Refining a minibinder against 5-carboxymethyl-2-hydroxymuconate isomerase

A proline set within a helix marks this site on 5-carboxymethyl-2-hydroxymuconate isomerase from Micromonosporaceae. Beside it lie a methionine and a short loop, with arginines and glutamates farther out. The starting binder had 69 residues and faced this surface with two helices and the loop between them.

Target sequence, possibly one domain of the enzyme: MPQIVVSYSADLEAHLDRAGFARKLHESASPMINAKLQDFKTRFLPIGEYVIGTGEESDRLLHVDFGLLDGRTEEIRERVGELVLELLRESLAEDAPPPVHITVEVREMHRGSFRKHITG

Starting binder: ASESEKEAVRAKIDYFKAEATYYAKIILELSKGPSEGYASPEVKAYQAKYFYYFDRYMAYRRLLKALNQ

Predicted starting complex, target first:
């Protein structure tokens, strides 16, 4: 049940292909982590206020928290992190105002306490 | 880079994407059971093939982007 959160400096919105990123990530990661395509959930959080370092520069952030149920190997988690970073760089337009701090964390979710229900 | 060189790289992209997609479908079919994230030895073998073709697909995409610069 991958839970993916994309946090980005709000003024990057016009420079980030969000739908393309999510589609490519879900399709590519599904066989890597052995998760069903429909179980991927990506959300996009525009961030209006943030501080990077001293706050004296016009730096921007783009961060992905990729949550997946525990039980995969360290190698698989590392491969996912590499994939996410590459797709983020690809999805950010070349004319995005630099510098953009692009970071990825792959986080294990506790399998034993995870619960899911789909209404309808 | 010549249009002929770019066309050859596009053919590589198509080839590796098609192969990666083929193995992705096998992995997902074999993984219809309830155990998300658990991979049998058979699934792991197909994942290795998926990684091989997927990594080359991405590498040729980067190459094509560089040739278009």
């Amino acid at each position: 049940m991958p839970q993916i959160v994309v946090s980005y400096s709000a003024d990057l919105e016009a420079h980030l292909d969000r739908a393309g990123f999510a589609r490519k990530l879900h399709e590519s990661a599904s066989p890597m982590i052995n998760a069903k395509l429909q179980d991927f959930k990506t959300r996009f959080l525009p961030i209006g206020e943030y501080v990077i370092g001293t706050g004296e520069e016009s730096d921007r952030l783009l961060h992905v928290d990729f949550g997946l149920l525990d039980g995969r190997t360290e190698e698989i988690r590392e491969r996912v992190g590499e994939l996410v970073l590459e797709l983020l760089r690809e999805s950010l337009a070349e004319d995005a105002p630099p510098p953009v701090h692009i970071t990825v964390e792959v986080r294990e979710m506790h399998r034993g306490s995870f619960r899911k229900h789909i209404t309808g | 880079a010549s249009e002929s060189e770019k066309e050859a790289v596009r053919a590589k992209i198509d080839y590796f994407k098609a192969e990666a997609t083929y193995y992705a479908k096998i992995i997902l079919e074999l993984s219809k059971g309830p155990s998300e994230g658990y991979a049998s030895p058979e699934v792991k073998a197909y994942q290795a093939k998926y990684f091989y073709y997927f990594d080359r697909y991405m590498a040729y995409r980067r190459l094509l982007k560089a040739l278009n610069q």

All structures were computed, and the effect of each swap was inferred from a model's assessment of the interface, with nothing measured.

At the outset, the binder's first helix lay against target Pro31, and its loop reached target Asn34, Arg72 and Arg111. Its second helix gathered Tyr50, Phe51 and Phe54 around target Met32, then ran on toward the target's glutamates. Each round changed the working design, meaning the best so far, and was compared with it. Swaps always refer to binder positions.

Round 1. P34L+R61K+K65R was predicted to improve binding. On the second helix, Lys61 kept the salt bridge to target Glu90 without the old arginine's closeness to the like charge of target Lys24. Arg65 preserved the bridge to target Glu94 and added a hydrogen bond to the backbone of target Arg89. Loop position 34 made no lasting contact as either proline or leucine. Less repulsion and extra hydrogen bonding may have helped, but no swap could be credited alone. All three entered the working design.

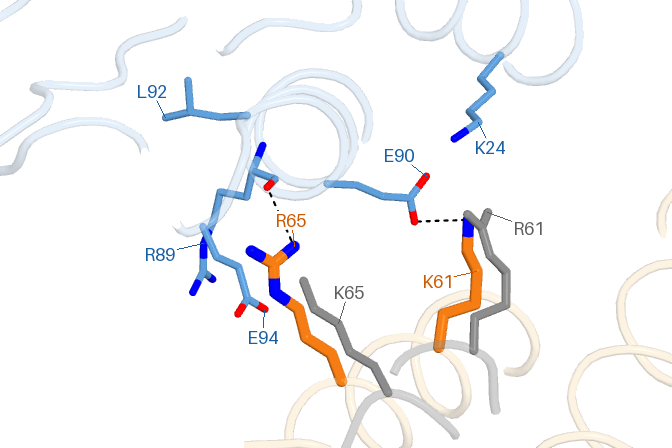
K65R and R61K near target Lys24, Arg89, Glu90 and Glu94, with old side chains gray, new ones orange and target residues blue. Here and below, any dashes link polar atoms that lie close in one sampled model; the description keeps to bonds found in a majority of the models.

Round 2. With Q47F, the modelled interaction got much weaker. Gln47, on the binder's second helix, had hydrogen-bonded to target Asn34 and the backbone of target Pro31 and Met32. Phenylalanine only grazed these residues. Its ring has no polar group to replace the amide, which probably explained the loss, and glutamine stayed.

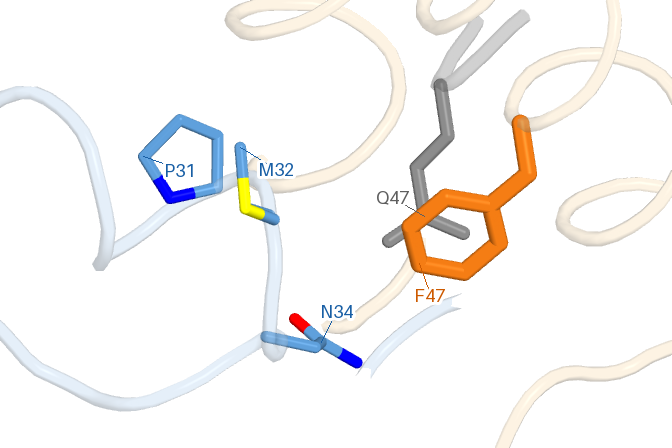
Q47F beside target Pro31, Met32 and Asn34.

Round 3. The E36N+R65E+Q69H variant was predicted to bind more weakly. In the binder's loop, neutral Asn36 traded the salt bridge to target Arg72 for a hydrogen bond and let go of target Met1 and Ala35. Glu65 lost the bridge to target Glu94, and terminal His69 had no consistent partner. Either lost charge pair could have mattered, and the set was dropped.

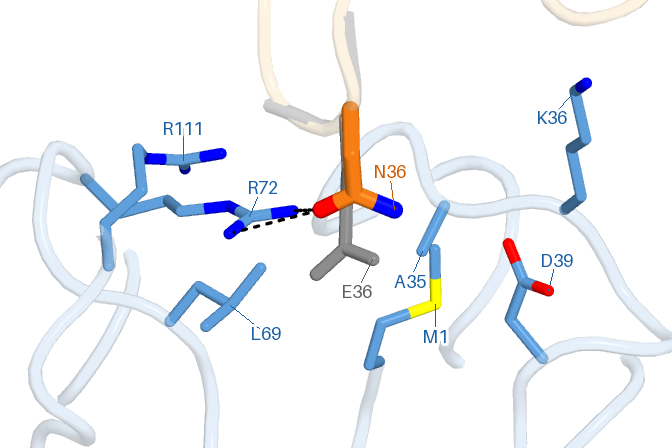
E36N among target Met1, Ala35, Arg72 and Arg111.

Round 4. Y38I left predicted binding about the same. Tyrosine and isoleucine at this loop position both merely brushed target Asn34, suggesting that the ring contributed little. The working design kept Tyr38.

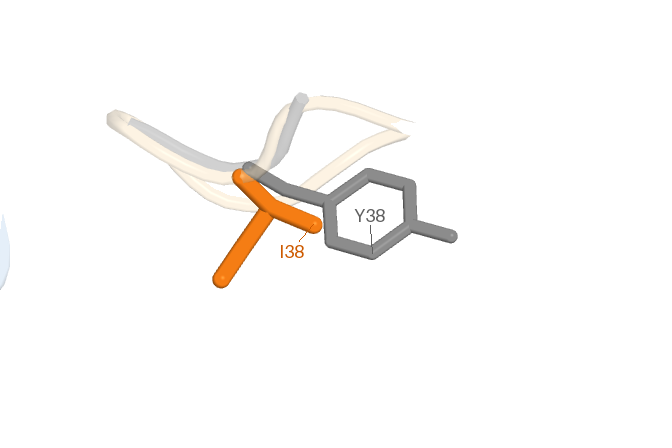
Y38I, with no target residue near enough to be drawn.

Round 5. I27L was predicted to impair binding severely. Both side chains rested against target Pro31 from the first helix, so the contacts did not explain the result. Isoleucine branches closer to the backbone than leucine, and that shape may have fitted better. Ile27 remained.

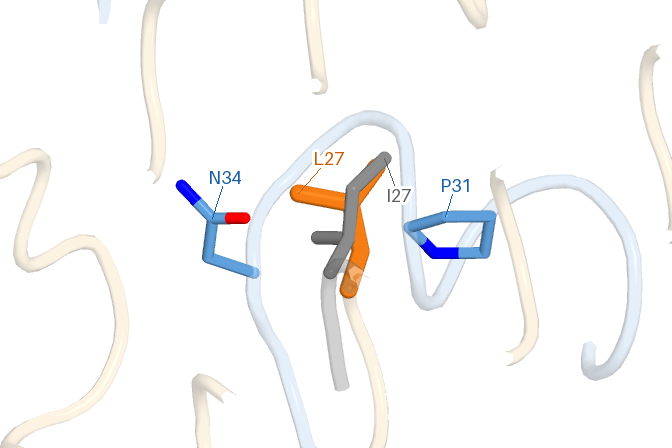
I27L next to target Pro31 and Asn34.

Round 6. After S31R+R65Y+Q69K, the design was predicted to bind worse. Ser31, on the first helix, now made only marginal contact with target Asn34, whereas arginine lay against it and bonded to its backbone. Tyr65 replaced the salt bridge to target Glu94 with a hydrogen bond and surface contact, while Lys69 stayed peripheral. Binder Tyr50 also slipped off target Met32. The lost charge pair was one possible cause among several, and none of the swaps was kept.

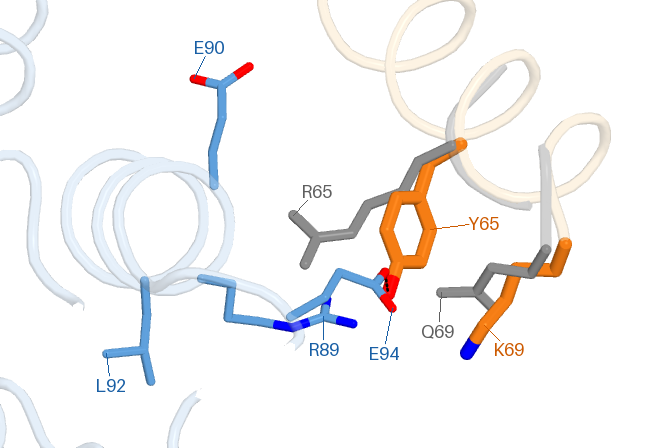
R65Y and Q69K near target Arg89, Glu90, Leu92 and Glu94.

Round 7. Y38A made no appreciable difference to the modelled interaction. Ala38 formed a hydrogen bond to target Asn34 through its backbone, which needs no particular side chain. Together with round 4, this suggested a tolerant position, and tyrosine was left in place.

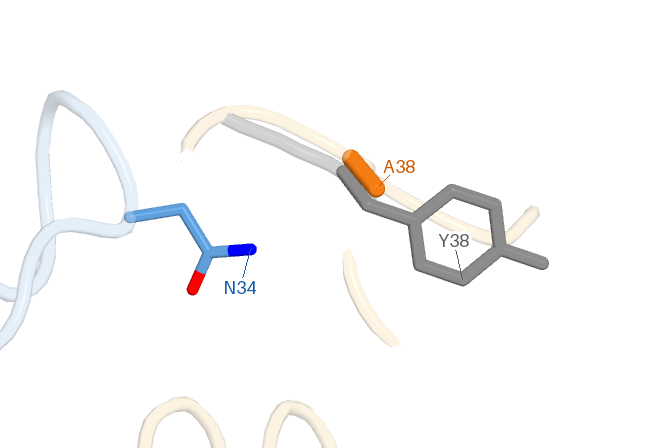
Y38A alongside target Asn34.

Round 8. S31I made the modelled interaction stronger. Where serine had hardly reached target Asn34, isoleucine nestled against both Asn34 and Ala35. A compact nonpolar side chain probably covered space that serine left open. The design gained even though binder Tyr50 lost contact with target Met32, and Ile31 was carried forward.

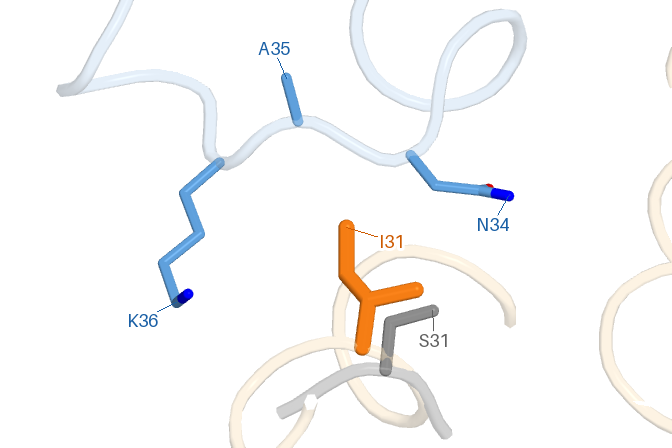
S31I facing target Asn34, Ala35 and Lys36.

Round 9. A24F+I31Q+K32Y, all on the first helix, was predicted to bind far more weakly. Phe24 kept alanine's contact with target Pro31 and also reached target Leu37. Gln31 hydrogen-bonded to target Asn34 but gave up Ala35, and Tyr32 lost lysine's faint contact with target Lys36. Crowding by Phe24 or the removal of Ile31 could have been responsible, but their effects were not separated. The working design stood.

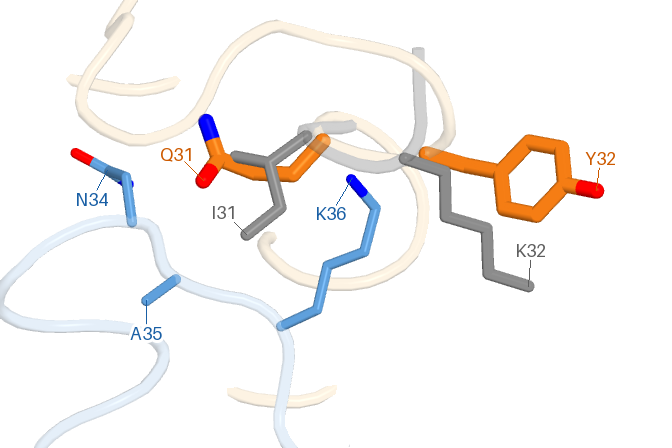
I31Q and K32Y near target Asn34, Ala35 and Lys36.

Round 10. G37T weakened the modelled interaction sharply. Gly37 had joined the binder's loop to target Asn34 by a hydrogen bond between backbones. Threonine lost this bond and only skimmed target Arg111, while the backbone bonds from neighboring Glu36 and Tyr38 to the target also disappeared. Glycine can take up bends and tight spaces that other residues cannot, and the loop probably relied on that. It was retained.

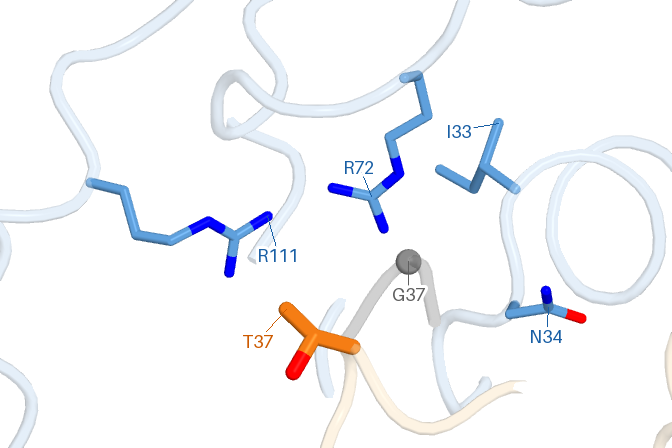
G37T with target Ile33, Asn34, Arg72 and Arg111.

Round 11. For F51Y, the prediction was worse binding. Phe51, on the second helix, had sat against target Met32, Ile76 and Arg79. Tyrosine added a hydrogen bond to the Met32 backbone but lost Ile76. The hydroxyl may have displaced the ring within a largely nonpolar patch, so that the new bond did not repay its cost. Phe51 stayed.

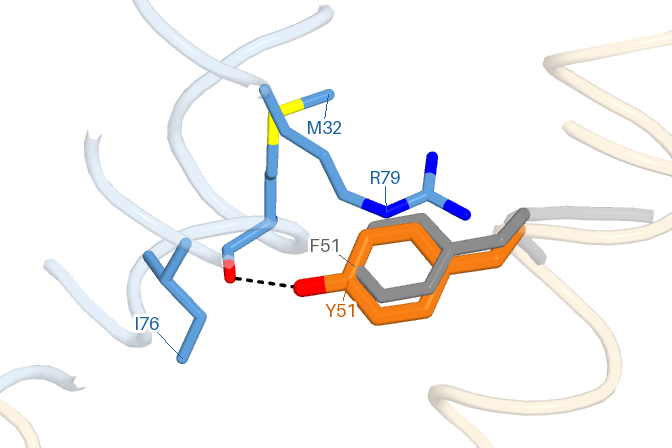
F51Y among target Met32, Ile76 and Arg79.

Round 12. R62Y was predicted to impair binding. Farther along the same helix, a salt bridge to target Glu86 gave way to simple contact with the tyrosine, and binder Phe54 parted from target Ser28. A positive side chain seemed better suited to this acidic stretch, and arginine was kept.

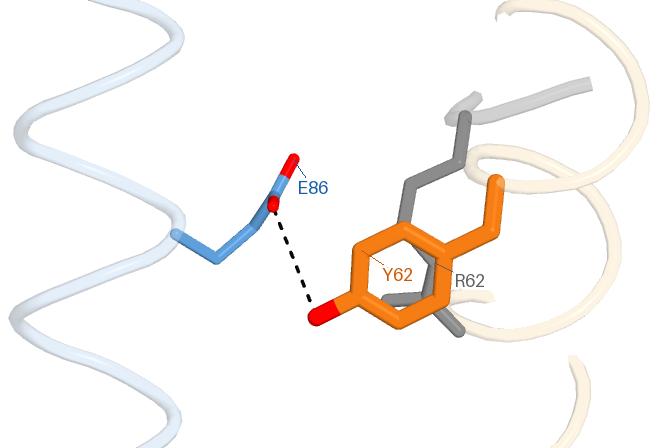
R62Y opposite target Glu86.

Round 13. The A24G design was predicted to bind more weakly. Alanine's methyl group had leaned on target Pro31, which glycine scarcely reached. Glycine also tends to loosen helices, so both lost contact and a less stable first helix were plausible causes. Ala24 remained.

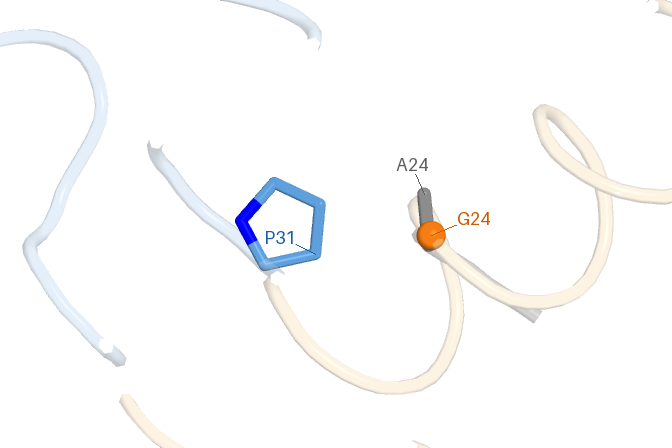
A24G beside target Pro31.

Round 14. Q47R made the modelled interaction weaker. Arginine still bonded to the backbone of target Met32 and lay against Met32 and Ile76, but it lost glutamine's bonds to target Pro31 and Asn34. Keeping part of the network may explain why the penalty was milder than with phenylalanine. Gln47 was again retained.

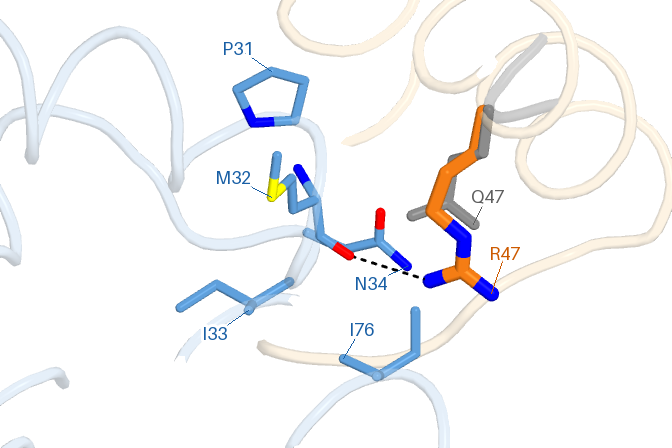
Q47R near target Pro31, Met32, Asn34 and Ile76.

Round 15. E36V+G37Y+Y38Q was predicted to bind much worse. Val36 lost all of glutamate's contacts, including the salt bridge to target Arg72. Tyr37 lay against that arginine, but the backbone bonds from positions 37 and 38 to target Asn34 were gone. Losing the acid and the glycine probably mattered most, although the combination could not show this. The existing loop was kept.

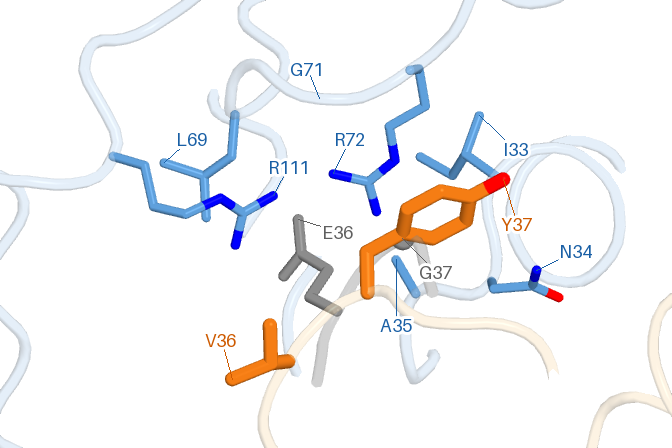
E36V and G37Y near target Asn34, Ala35, Arg72 and Arg111.

Round 16. With G37E, the design was predicted to bind far more weakly. Glu37 formed salt bridges to target Arg72 and Arg111, yet the backbone bond to target Asn34 vanished, and binder Glu36 let go of target Met1 and Ala35. As with threonine, adding a side chain appeared to unseat the loop, and even matching charges did not compensate. Gly37 stayed.

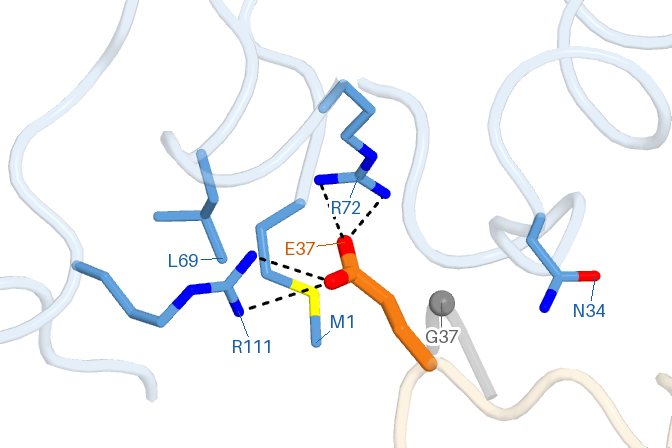
G37E near target Met1, Asn34, Arg72 and Arg111, with the old binder laid onto the new pose.

Round 17. E36D was predicted to bind more tightly. Aspartate kept the hydrogen bond to the target's Met1 backbone and the salt bridge to Arg72, and added a bridge to Arg111. It touched target Leu69 in place of Ala35 and no longer sat close to the like charge of target Asp39. The shorter side chain probably placed its charge better between the arginines, and Asp36 joined the working design.

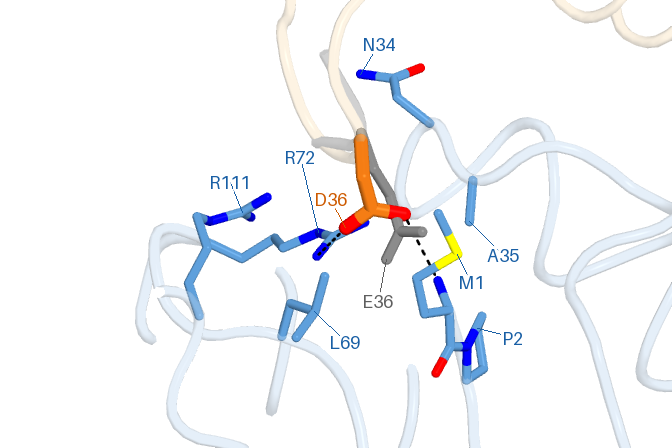
E36D among target Met1, Ala35, Leu69, Arg72 and Arg111.

The best design overall carried S31I+P34L+E36D+R61K+K65R. It was predicted to bind far better than the starting binder, with a confidently modelled interface.

Final binder: ASESEKEAVRAKIDYFKAEATYYAKIILELIKGLSDGYASPEVKAYQAKYFYYFDRYMAYKRLLRALNQ

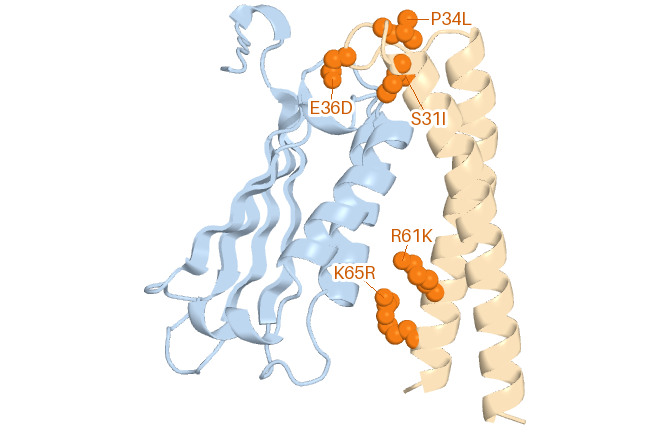
The final complex, with the target pale blue, the binder pale orange and side chains that differ from the start shown as orange spheres.

Around target Pro31 and Met32, the predictions favored closely fitted nonpolar side chains on the binder: Ala24, Ile27 and Phe51, with Ile31 against target Asn34 and Ala35. Binder Leu28, Tyr50 and Phe54 completed this patch but were never varied. In its midst, glutamine was preferred at position 47, where it bonded to the target's backbone and Asn34.

In the binder's loop, the predictions favored a short acid at 36, facing target Arg72 and Arg111, and glycine at 37. Position 38 tolerated isoleucine and alanine. Toward target Glu86 and Glu90, positive side chains at binder positions 61, 62 and 65 were favored, though only 62 was tested alone and the pairings shifted. In the final model, Lys61 bridged to Glu90 and Arg65 to Glu86, while Arg62 simply rested against Glu86.

By these predictions, the swaps to avoid were adding a side chain at 37, replacing the amide at 47, removing the methyl at 24 or the charge at 62, and even the seemingly conservative I27L and F51Y. A new hydrogen bond or salt bridge did not pay when it came at the expense of the existing fit.